Scientist: The target is a ribosomal protein bS18 alanine N-acetyltransferase from the Parcubacteria group, possibly just one domain: MKSKLIIRKFSASDMERIVEIEKASFPQGAYSKTRLKNLSKKHPNDFLIAQLADEIVGYVIAYHKAGKIDFDSLAVDKKYRKLGIGKKLVEFVLNRFRKKGLKKASLEVRSSNKKAIAFFQNLGFKTTKVIKHYYRDGEDAYLMEKI

The starting binder is a nanobody: QVQLVESGGGPVEAGGSLRLSCAASGRKAHSANMAWFRQAPGKEREFLSVLLSSGGRTSIADSVKGRFTMSRDPAKITVYLQMNGLKPEDTAVYYCAADPYGSSRRLGSPEQYDDWGQGTQVTVSS

How does it sit?

Colleague: Every structure and outcome here is an in silico prediction, with binding judged from a modelled interface and never measured. Numbering runs sequentially along each chain, without an antibody scheme.

CDR3 makes most of the contacts. Its Arg105 and Arg106 reach acidic target residues, while its Asp99, Glu111 and Asp114 pair with basic ones. The binder's framework residue Asp62 meets target Lys132 and His133.

Scientist: What happens with Arg106Lys and Asp114Glu?

Colleague: Binder Arg106 forms salt bridges with target Asp70, Asp72 and Glu108, and Asp114 with target Arg35 and Lys42. The variant scores below the start and has no reliable pose. Both charges are preserved, so side-chain shape or reach probably matters at one or both positions.

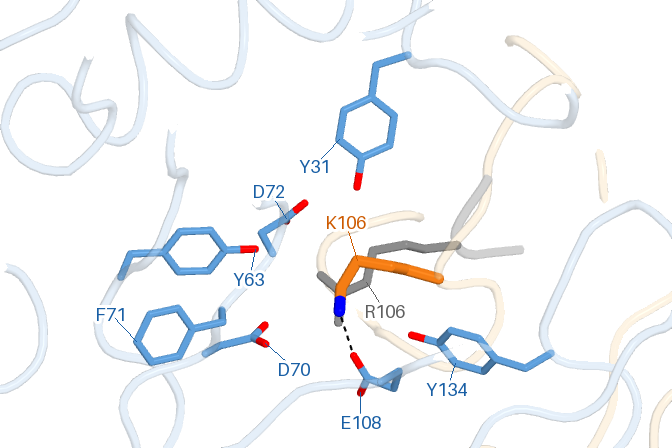
Arg106Lys, with the old side chain gray, the new one orange and target residues, including Asp70, Asp72 and Glu108, blue. The close-ups each come from a single predicted structure, whose polar contacts are dashed; only those that persist from model to model count as bonds in the text.

Scientist: And Leu52Phe, in CDR2?

Colleague: Leu52 only grazes target Arg136. The mutation is predicted to stabilize the complex greatly and becomes the running best. Phe52 rests against target Tyr135 and Arg136, whose flat groups plausibly suit an aromatic ring. The pose shifts too: binder Asn33 and Arg57 gain hydrogen bonds to that target loop, while a few contacts go, including Asp62's packing on target Lys132.

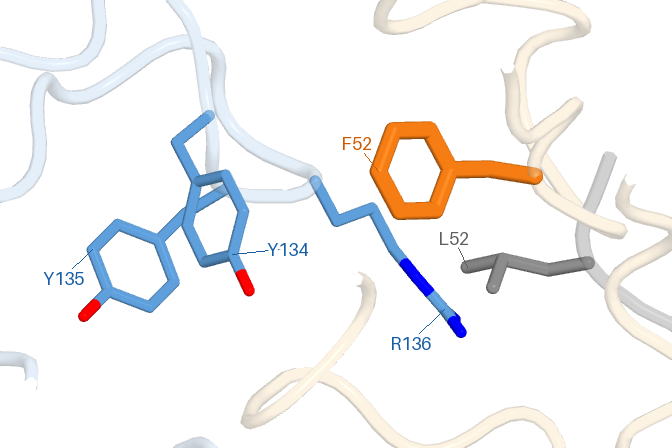
Leu52Phe beside target Tyr134, Tyr135 and Arg136.

Scientist: What does Gly55Asp do?

Colleague: Gly55, also in CDR2, has no consistent target contact. This round scores below the running best. Asp55 finds no steady partner either, and binder Asn33 loses its hydrogen bond to target Arg136, so the cost may be indirect.

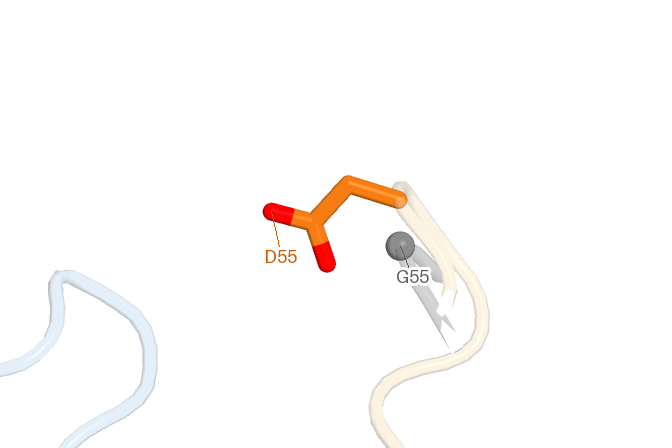
Gly55Asp, with no target residue near enough to draw.

Scientist: How about Arg106Gly with Leu107Val?

Colleague: Arg106 engages the target's three acids, and Leu107 lies against target Tyr134 with a backbone hydrogen bond to it. The pair is predicted to destabilize the complex severely, leaving its placement uncertain. Glycine cannot replace those salt bridges, a likely cause, though valine may contribute.

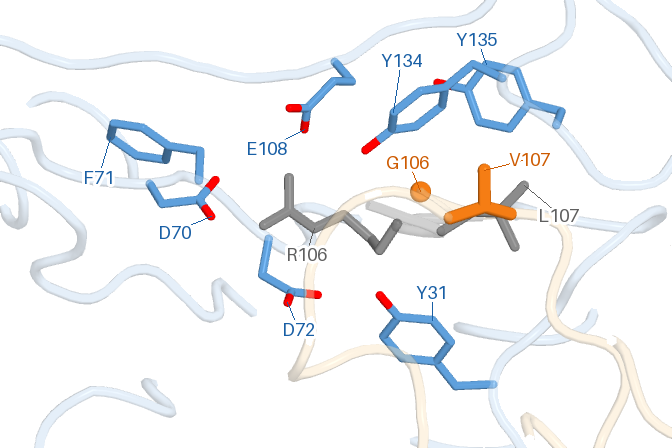
Arg106Gly and Leu107Val near target Asp70, Asp72, Glu108 and Tyr134.

Scientist: What about Tyr101Leu and Glu111Met?

Colleague: Tyr101 leans on target Thr34. Glu111 forms a salt bridge with target Lys42, hydrogen-bonds to His43 and, through its backbone, Arg35, and touches Leu39 and Tyr63. Together the mutations score far below the running best, without a dependable pose. Methionine lacks the charge that suits this basic patch, but the lost tyrosine could matter too.

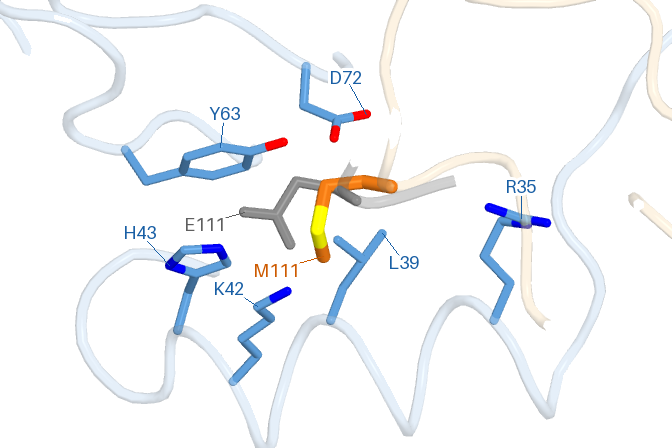
Glu111Met among target Arg35, Leu39, Lys42, His43 and Tyr63.

Scientist: How does Ser104Thr fare?

Colleague: Ser104, in CDR3, hydrogen-bonds to the backbone of target Gln28. The variant scores about level with the running best, which stays. Thr104 merely brushes target Arg35, and binder Asn33 and Gly108 lose hydrogen bonds to the target. Those bonds and the one to Gln28 seem dispensable here.

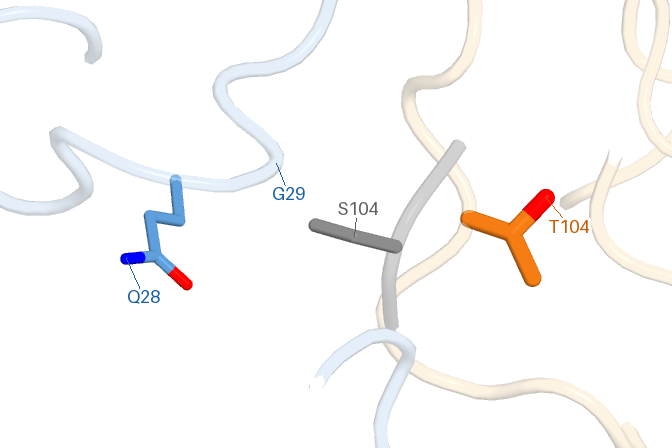
Ser104Thr near target Gln28 and Gly29.

Scientist: And Ser104Gly with Arg105Phe?

Colleague: Ser104 has that Gln28 bond. Arg105 pairs with target Glu22, lies against Phe26 and Tyr31, and hydrogen-bonds to Ser73 and the Gly29 backbone. A large destabilization is predicted, and no trustworthy pose emerges. Phenylalanine might suit the aromatic neighbours but cannot supply the polar bonds, while glycine may loosen the loop.

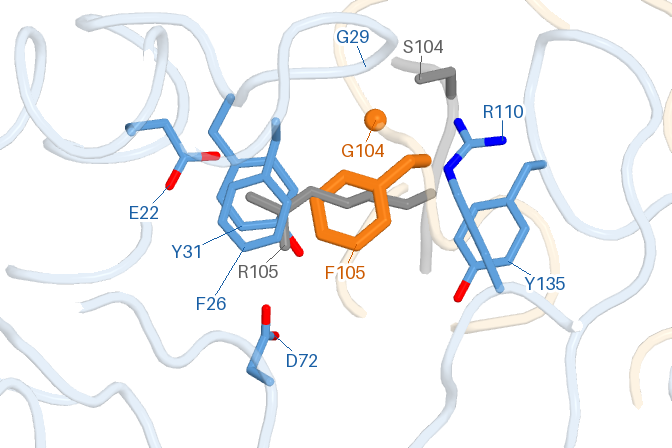
Arg105Phe and Ser104Gly near target Glu22, Phe26, Gly29 and Tyr31.

Scientist: What if those positions take Ser104Asp and Arg105Asp?

Colleague: The same contacts, from target Gln28 to Glu22 and its aromatic neighbours, are at stake. This scores far below the running best. The binder sits differently, and neither aspartate keeps a steady contact. Repulsion from target Glu22 is plausible, though the two mutations cannot be separated.

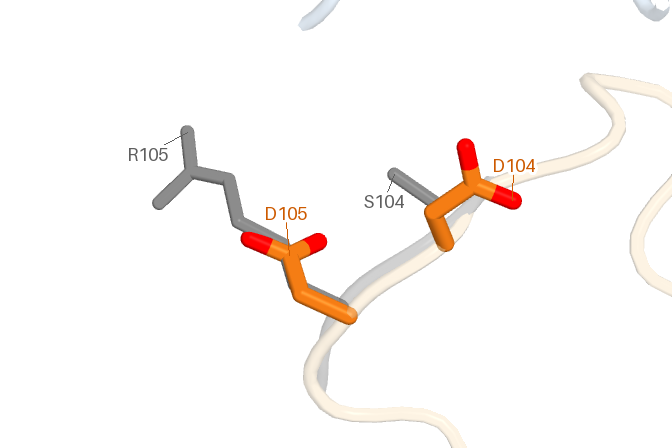
Arg105Asp and Ser104Asp, with the old binder laid onto the new pose and no target residue close enough to draw.

Scientist: What comes of Ser59Leu with Asp114Gly?

Colleague: Ser59, in CDR2, lightly touches target His133 and Tyr134, and Asp114 pairs with target Arg35. The combination is predicted to destabilize the complex sharply, and its pose is unresolved. Losing the salt bridge could explain that, as could leucine crowding the target loop.

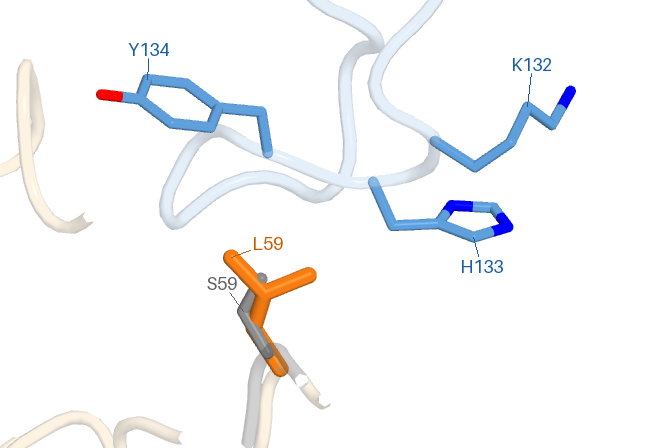
Ser59Leu beside target Lys132, His133 and Tyr134.

Scientist: And Gly55Asp together with Leu107Pro?

Colleague: Gly55 has no steady partner, while Leu107 contacts target Tyr134 through both packing and a backbone hydrogen bond. The pair scores above the running best, and both mutations carry forward. Pro107 keeps the packing without that bond, Asp55 grazes target Arg136, and binder Arg106 gains a hydrogen bond to target Tyr63. Binder Asn33 and Ser104 lose their hydrogen bonds. Since Gly55Asp alone scored lower, proline may be helping by stiffening CDR3, but it is never tested alone.

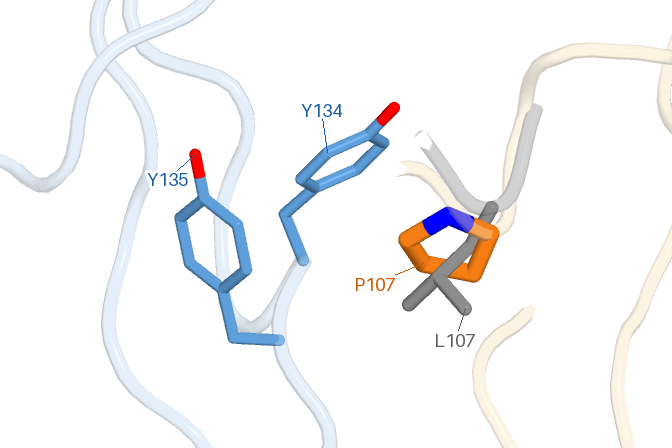
Leu107Pro beside target Tyr134 and Tyr135.

Scientist: What does Ser54Thr change?

Colleague: Ser54, in CDR2, makes glancing contact with target Arg136. Predicted stability is essentially unchanged, so serine stays. Thr54 and binder Arg57 both settle against Arg136, but the added contact brings no evident benefit.

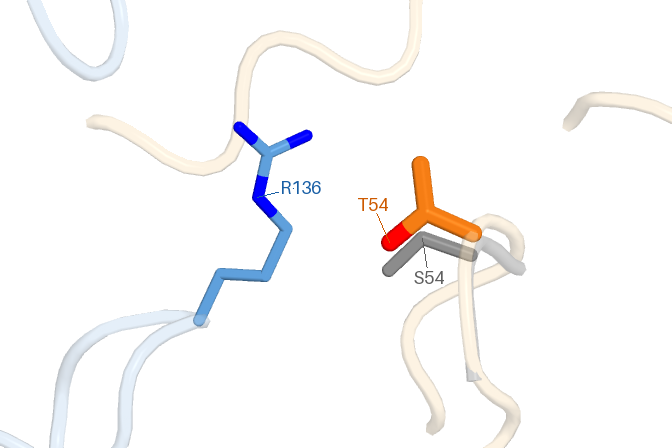
Ser54Thr next to target Arg136.

Scientist: How do Phe52Leu and Gln112Pro fare?

Colleague: Phe52 rests on target Tyr135 and Arg136. Gln112 packs against and hydrogen-bonds to target Tyr31, and its backbone bonds to Arg35. The variant scores far below the running best and cannot be placed with confidence. Reversing the earlier gain at 52 probably costs something, and proline may also distort CDR3 while removing glutamine's polar group.

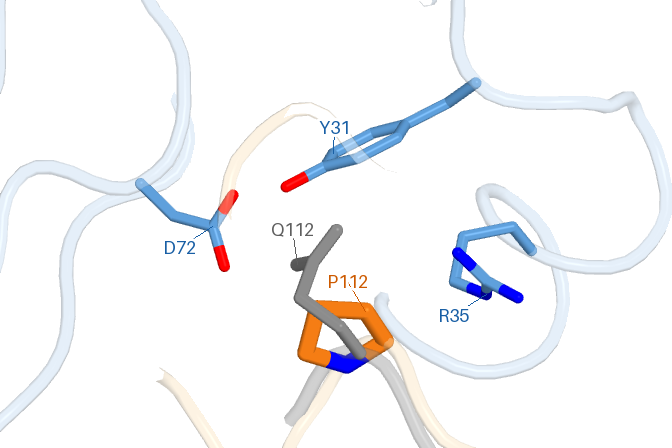
Gln112Pro near target Tyr31, Arg35 and Asp72.

Scientist: And Arg106Pro by itself?

Colleague: Arg106 bridges target Asp70, Asp72 and Glu108 and hydrogen-bonds to Tyr63. This single mutation is predicted to destabilize the complex drastically, with no credible pose. Proline removes the charge and constrains the backbone. The variants with lysine or glycine here also fell, albeit alongside other mutations, which suggests that the acidic cluster favors arginine's broad, multiply bonding tip.

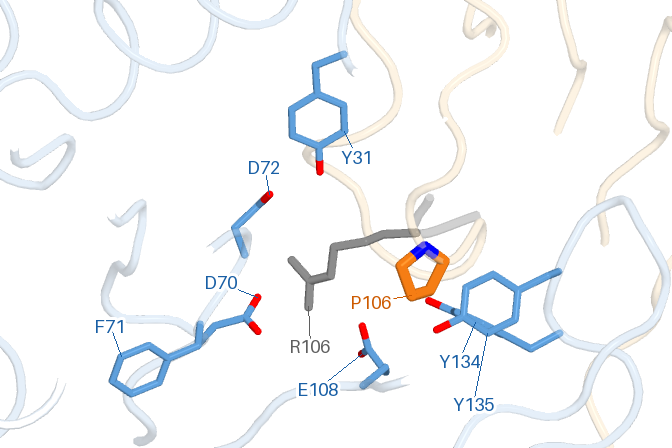
Arg106Pro laid onto the earlier design's pose, near target Asp70, Asp72 and Glu108.

Scientist: What about Glu111Met with Tyr113Glu?

Colleague: Glu111 engages target Arg35, Lys42, His43 and Tyr63, whereas Tyr113 only skims Arg35. The round scores far below the running best, and the pose is again uncertain. Both variants carrying Met111 drop steeply, pointing toward the glutamate, though Tyr113 might also support the loop's fold.

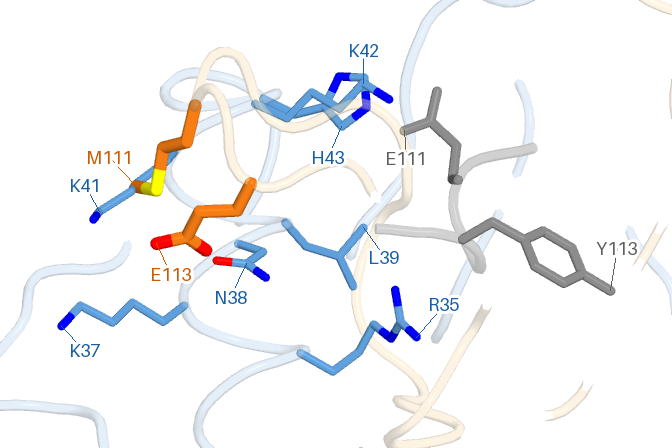
Glu111Met and Tyr113Glu laid onto the earlier design's pose, near target Arg35, Lys42 and His43.

Scientist: And Ser104Thr with Pro110Thr?

Colleague: Ser104 now lies against target Arg136, and Pro110, also in CDR3, just reaches target Lys65. These mutations are predicted to stabilize the complex, and both are kept. Thr104 only brushes Arg136, while Thr110 hydrogen-bonds to Lys65, which proline's side chain cannot do. That bond is a plausible reason, since Ser104Thr alone was neutral, though in an earlier design.

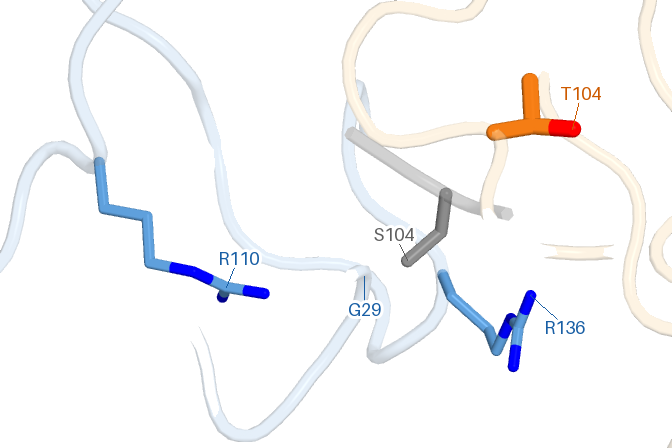
Ser104Thr near target Gly29, Arg110 and Arg136.

Scientist: Which design is best overall?

Colleague: The one carrying Leu52Phe, Gly55Asp, Ser104Thr, Leu107Pro and Pro110Thr: QVQLVESGGGPVEAGGSLRLSCAASGRKAHSANMAWFRQAPGKEREFLSVLFSSDGRTSIADSVKGRFTMSRDPAKITVYLQMNGLKPEDTAVYYCAADPYGSTRRPGSTEQYDDWGQGTQVTVSS

It scores far above the start, and its interface is predicted with confidence.

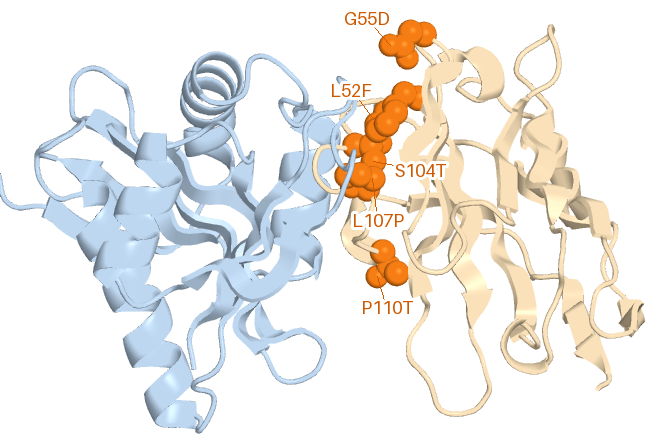
The whole final complex, with the target pale blue, the binder pale orange and side chains that differ from the start as orange spheres.

Scientist: So what does this target want from a binder?

Colleague: The predictions favor a CDR3 that matches both kinds of target charge. Binder Arg105 serves target Glu22 and nearby aromatics, and Arg106 serves Asp70, Asp72 and Glu108. Binder acids at 99 and 114 meet target Arg35, Glu111 meets Lys42 and Lys65, and Gln112 bonds to Tyr31.

They also favor an aromatic ring at binder position 52 against target Arg136, the clearest single gain. Proline at 107 against target Tyr134 and threonine at 110 beside Lys65 look useful, though each arrives with a second mutation. Positions 54 and 104 tolerate serine or threonine.

The predictions argue against replacing either arginine or removing the acids at 111 and 114, although most of that evidence comes from paired mutations. Even swaps that preserve charge can lower predicted binding, and an extra contact does not necessarily raise it.